Engineer: What surface of the target does this nanobody cover?

Analyst: A patch of helices and an adjoining loop on NrdI, the class Ib ribonucleoside-diphosphate reductase assembly flavoprotein from Bacillota. The patch is rich in acidic side chains, with nonpolar and aromatic ones among them. Every structure and binding effect here comes from a computer model, with nothing measured.

Engineer: The target sequence is: MIKRRDENMLVVFYSETGNVATFVEKTGLETFEVVTGDETIDQPFVVVTPTTGDGEAPYELTLFLDEHKDYIRGVAASGDLAWGDSYGAAARVIAEEYDVPVIHVFELEGTDEDVTTFVDAVKAL

The starting nanobody, our first template, is: EVQLLESGGGLVQPGGSLRLSCAASGRTDSIRTMGWFRQAPGKGREFVATIYWKAGISYYGDSVKGRFTISRDNSKNTAYLQMNSLRAEDTAVYYCAADDRLLSGGRPPGDWDYWGQGTQVTVSS

Numbering runs sequentially along each chain, without an antibody scheme. What does Tyr52Ile do in the binder's CDR2?

Analyst: Predicted affinity stays about the same. Tyr52 rests against the target's Val93, whereas isoleucine only grazes Val93 and Glu97. Meanwhile, binder Leu102 reaches Val93, Ser104 gains a hydrogen bond to the backbone of target Ala57, and Gly105 loses its backbone bond to target Glu56. These changes may offset one another. The template keeps tyrosine.

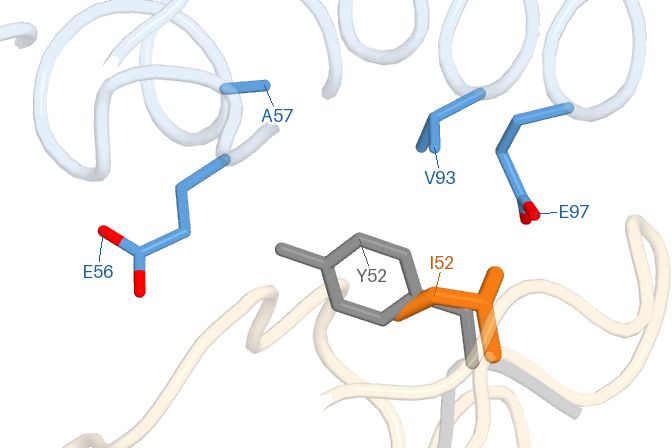
Tyr52Ile near target Val93 and Glu97, with the old side chain gray, the new one orange and target residues blue, as in every close-up. The close-ups each come from a single predicted structure, whose polar contacts are dashed; the text counts only contacts that most of the models share.

Engineer: What about Arg32Leu in CDR1?

Analyst: Predicted affinity decreases sharply, and the model cannot place the binder reliably. Arg32 forms salt bridges with the target's Asp66 and Glu97 and a hydrogen bond to its Tyr98. Leucine can do none of that, which suggests these acids need a positively charged partner.

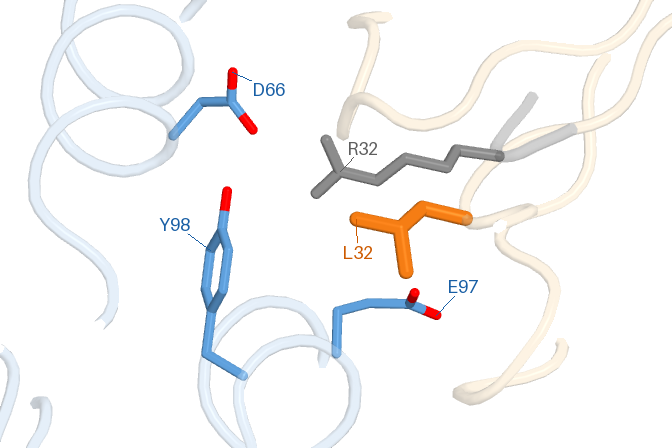
Arg32Leu with target Asp66, Glu97 and Tyr98.

Engineer: And Tyr52Glu in CDR2?

Analyst: There is a large decrease in predicted affinity, with no trustworthy binding arrangement. The swap trades a ring lying against target Val93 for a negative charge. That is probably a poor match both for the greasy valine and for the acids around it.

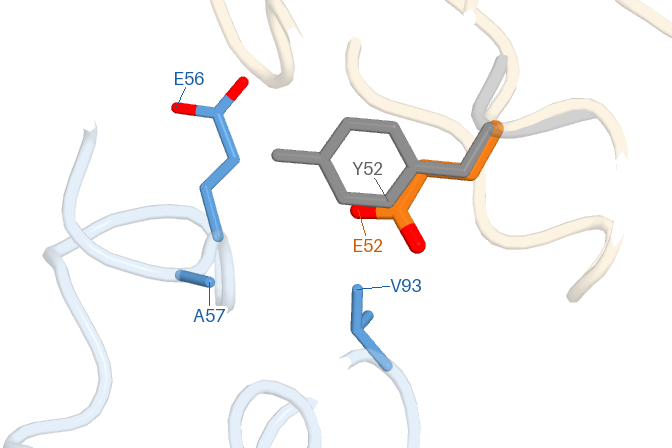
Tyr52Glu laid onto the template's pose, with target Glu56, Ala57 and Val93.

Engineer: How does Tyr59Trp fare, also in the binder's CDR2?

Analyst: It leaves predicted affinity essentially unchanged. The binder's Tyr59 lies along the target loop at Asp54, Gly55 and Glu56, hydrogen bonding to the Gly55 backbone. Tryptophan still covers Asp54 and Glu56 but bonds to Glu56 instead. The larger ring seems to exchange one polar contact for another, and the template stands.

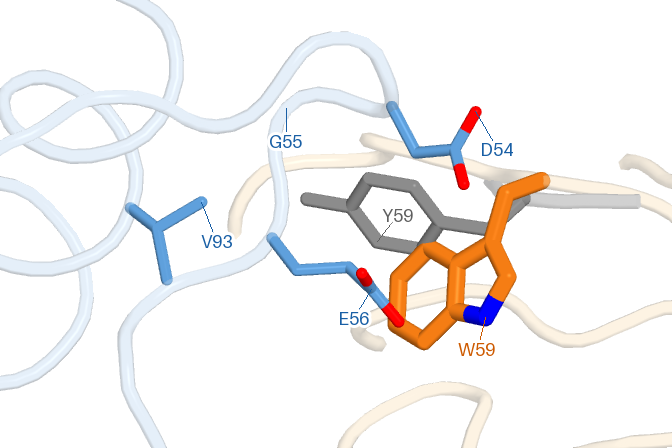
Binder Tyr59Trp with target Asp54, Gly55 and Glu56.

Engineer: What if that swap is Tyr59His?

Analyst: Predicted affinity holds roughly level. Histidine stays against target Asp54 and Glu56 without the bond to Gly55, and binder Lys54 loses its contacts with target Glu96. Those lost interactions look dispensable, while all three rings share contact with the loop. Tyrosine stays.

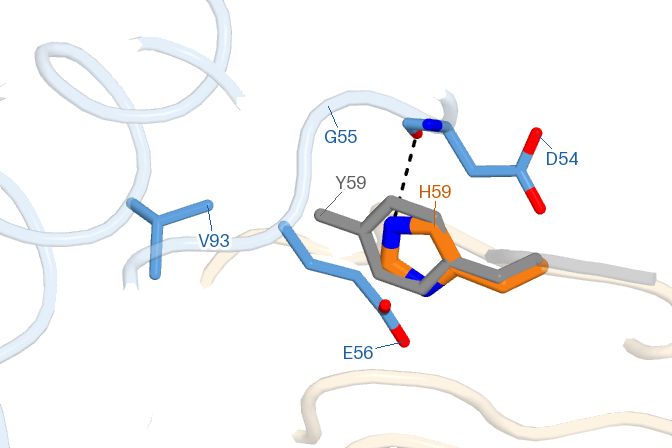
Binder Tyr59His with target Asp54, Gly55 and Glu56.

Engineer: What happens with Leu102Thr in CDR3?

Analyst: Predicted affinity decreases steeply, and no dependable complex emerges. Leu102 nestles against the target's Thr62 and Glu97. Threonine is shorter and more polar, so it probably cannot fill the space between those helical residues.

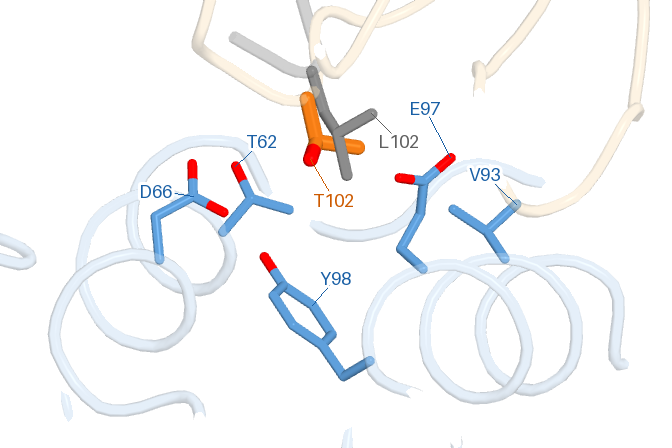
Leu102Thr with target Thr62, Val93 and Glu97.

Engineer: And Ser104Arg, further along CDR3?

Analyst: The variant shows a large decrease in predicted affinity, and its placement is uncertain. Ser104 sits against target Glu56, so a positive charge might seem attractive. Arginine is far longer, though, and may not fit so close to the target loop. That is an inference, since there are no reliable new contacts to inspect.

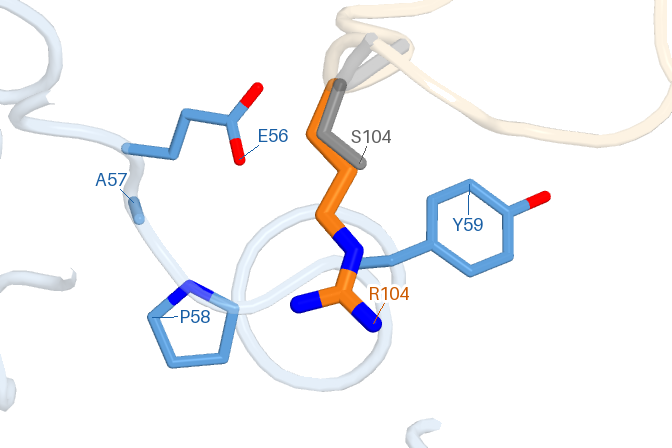
Ser104Arg with target Glu56, Ala57, Pro58 and Tyr59.

Engineer: What does Thr50Asn do in CDR2?

Analyst: Predicted affinity increases, and this variant becomes the template. Neither threonine nor asparagine makes a lasting contact with the target. Elsewhere, binder Lys54 gains a salt bridge to target Asp99, while Gly105 loses its backbone bond to target Glu56. The effect may be indirect, as the contacts don't clearly explain it.

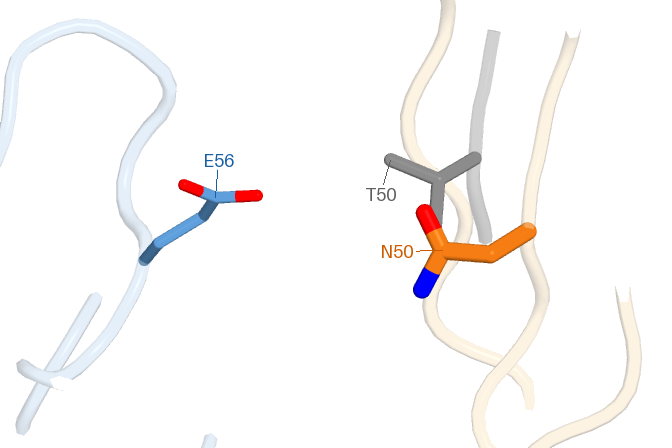
Thr50Asn with target Glu56.

Engineer: How about Gly56Asp in CDR2 together with Leu103Arg in CDR3?

Analyst: Together they decrease predicted affinity greatly. Binder position 56 has no stable target contact before or after. Leu103 leans on the target's Tyr59, but arginine only brushes that ring and Glu56.

The binder also shifts. Its framework Lys65 loses a salt bridge to target Asp54, its Leu102 leaves target Thr62, and its Tyr59 leaves target Glu56. New contacts, such as binder Ala55 with target Val93, apparently don't compensate. Either swap could be responsible, and neither is kept.

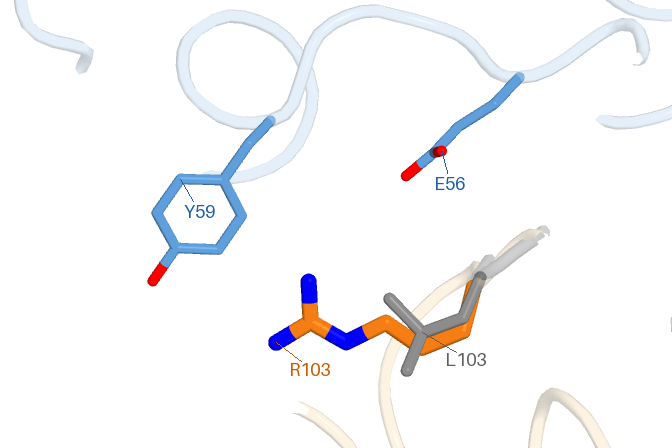
Leu103Arg with target Glu56 and Tyr59, the old binder laid onto the new pose.

Engineer: What about Tyr52Pro in CDR2?

Analyst: Predicted affinity decreases heavily, and the model finds no convincing way to seat the binder. Proline removes the ring that meets target Val93 and restricts the backbone. Since isoleucine is tolerated, missing aromaticity alone is an unlikely cause. Proline may be too small or may distort CDR2.

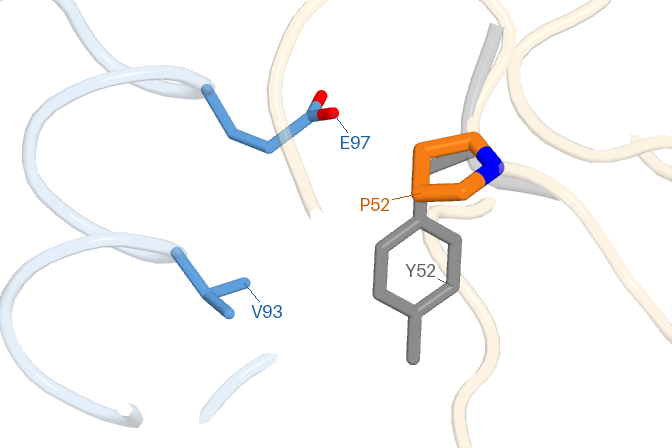
Tyr52Pro laid onto the template's pose, with target Val93 and Glu97.

Engineer: And Tyr52Phe?

Analyst: That decreases predicted affinity. Phenylalanine meets target Val93 just as tyrosine does, so the contacts don't account for the difference. The missing hydroxyl may matter near the target's acids. However, isoleucine lacks it too and holds level in the earlier template, so it cannot be called essential.

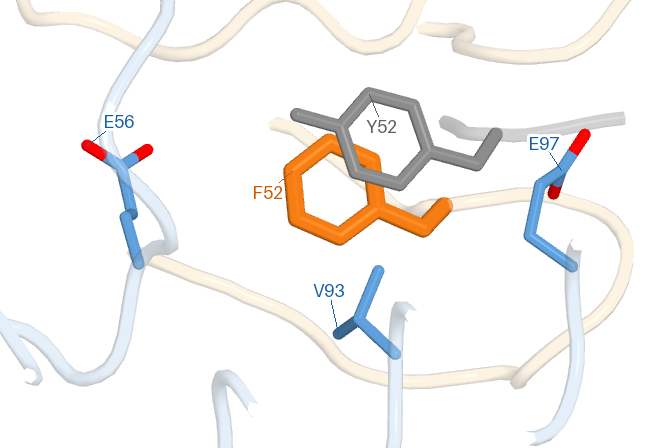
Tyr52Phe with target Glu56, Val93 and Glu97.

Engineer: What comes of pairing Ser104Asn with Arg107Val in CDR3?

Analyst: Predicted affinity decreases for the pair. Asn104 makes fuller contact with target Glu56, which serine only skims in this template. Val107 still touches the target's Tyr59, as arginine does. Losing a positive charge near an acidic surface could be costly, but this variant cannot separate the swaps. The template is unchanged.

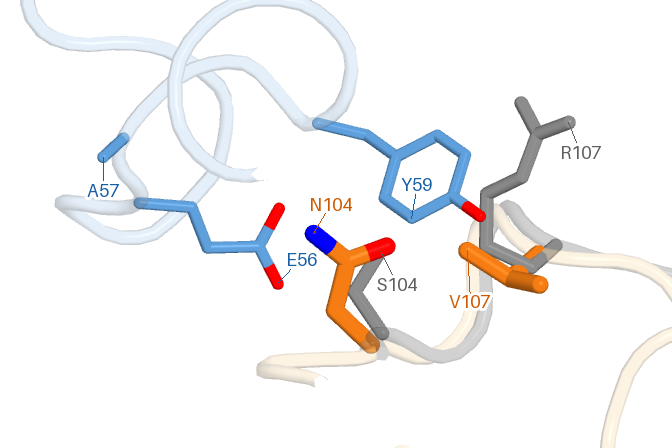
Ser104Asn and Arg107Val with target Glu56, Ala57 and Tyr59.

Engineer: And Arg101Val with Arg107Leu, both in CDR3?

Analyst: The decrease in predicted affinity is large, with no reliable docking. In the template, Arg101 hydrogen bonds to the target's Tyr59 and Arg107 lies against it. The nonpolar replacements cannot make that side-chain bond, and both remove positive charge. How the cost divides between them is unknown.

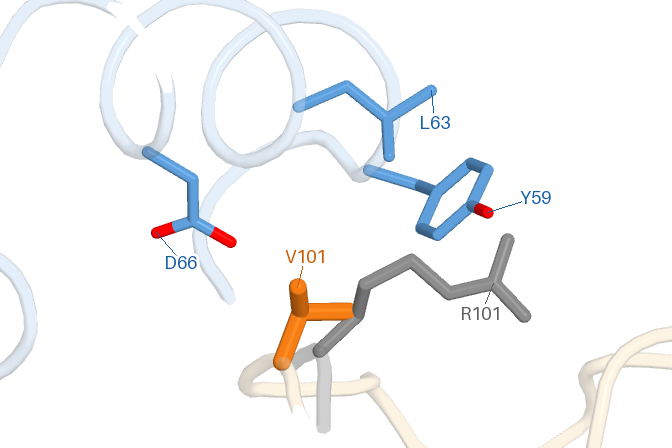
Arg101Val laid onto the template's pose, with target Tyr59, Leu63 and Asp66.

Engineer: What about Arg101Leu with Asp111Phe in the same loop?

Analyst: Predicted affinity decreases sharply here too, and the arrangement is unresolved. Leucine gives up Arg101's hydrogen bond to target Tyr59, while a bulky phenylalanine replaces an aspartate that hardly reaches that ring. Both variants lacking Arg101 fare poorly, which hints that it matters, but each carries another swap.

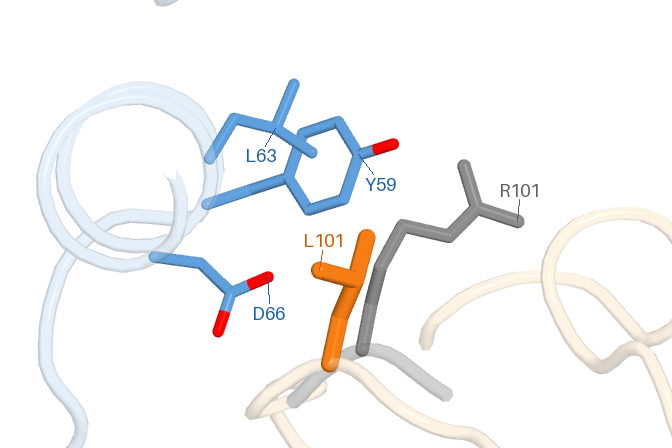
Arg101Leu with target Tyr59, Leu63 and Asp66.

Engineer: How does Arg32Lys in CDR1 do alongside Ser104Asn in CDR3?

Analyst: This combination increases predicted affinity, and both swaps enter the template. Lys32 keeps the salt bridges to target Asp66 and Glu97 and settles against Glu97. It also lacks arginine's close approach to the target's like-charged Lys69. Asn104 fits against target Glu56 and hydrogen bonds to the Ala57 backbone.

Binder Ala55 and Leu102 now touch target Val93, and Leu102's backbone bonds to target Thr62, although binder Lys54 loses its bridge to target Asp99. Neither swap can take sole credit, since Asn104 also appears in the unfavorable pairing with Val107.

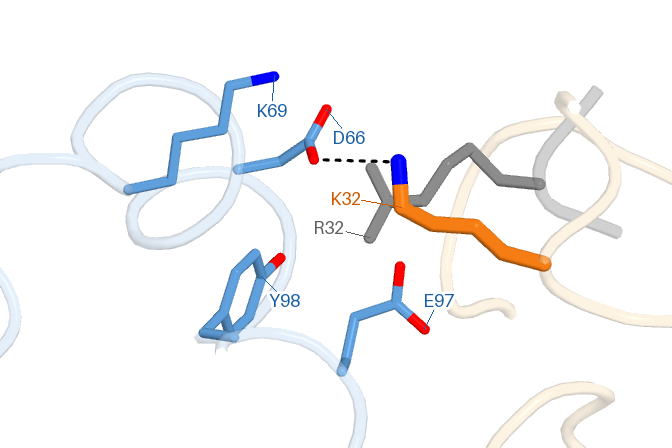
Arg32Lys with target Asp66, Lys69, Glu97 and Tyr98.

Engineer: What does Gly105Ser do in CDR3?

Analyst: Predicted affinity increases, so serine is carried forward. In the current template, Gly105 bonds to target Glu56 through its backbone. Serine keeps that bond and adds one from its hydroxyl. Binder Asn50 now also bonds to Glu56, while binder Ile57 loses contact with target Arg92. The gain plausibly comes from surrounding the glutamate with hydrogen-bond donors.

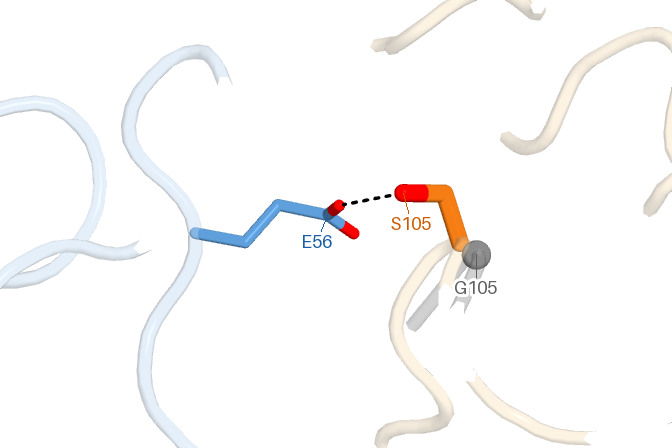
Gly105Ser with target Glu56.

Engineer: Which design comes out best overall?

Analyst: The one combining Arg32Lys, Thr50Asn, Ser104Asn and Gly105Ser. Its predicted affinity is far above the starting design's, and its interface is modelled with confidence.

Its sequence is: EVQLLESGGGLVQPGGSLRLSCAASGRTDSIKTMGWFRQAPGKGREFVANIYWKAGISYYGDSVKGRFTISRDNSKNTAYLQMNSLRAEDTAVYYCAADDRLLNSGRPPGDWDYWGQGTQVTVSS

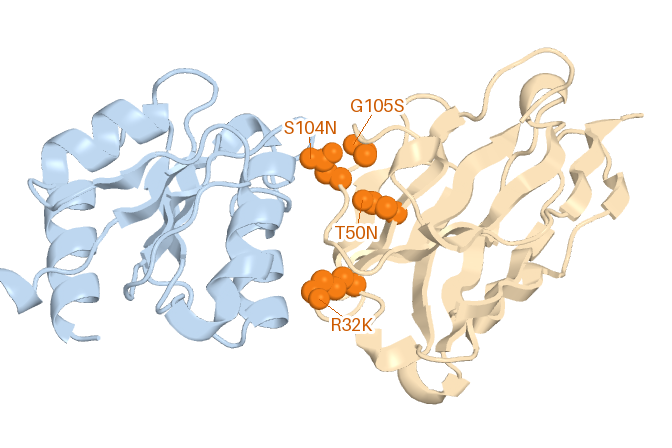
The whole final complex, with the target pale blue, the binder pale orange and side chains that differ from the start as orange spheres.

Engineer: So what does this target want from a binder?

Analyst: On the helices, the predictions favor a positive charge at binder position 32, facing target Asp66 and Glu97, with lysine in the best design. They favor leucine at 102, against target Thr62, Val93 and Glu97. Tyrosine suits position 52, where it covers target Val93 and, in the final design, bonds to Glu56.

At the target loop, they favor compact, neutral hydrogen-bonding side chains around Glu56: the binder's Asn50, Asn104 and Ser105. Binder position 59 accepts tyrosine, tryptophan or histidine. Around the target's Tyr59, they favor keeping Arg101, Leu103 and Arg107, though that evidence comes only from paired swaps.

The predictions argue against leucine at 32, threonine at 102, arginine at 104, and glutamate, proline or, less severely, phenylalanine at 52. Even on this acidic surface, positive charge seems to help only where the side chain fits.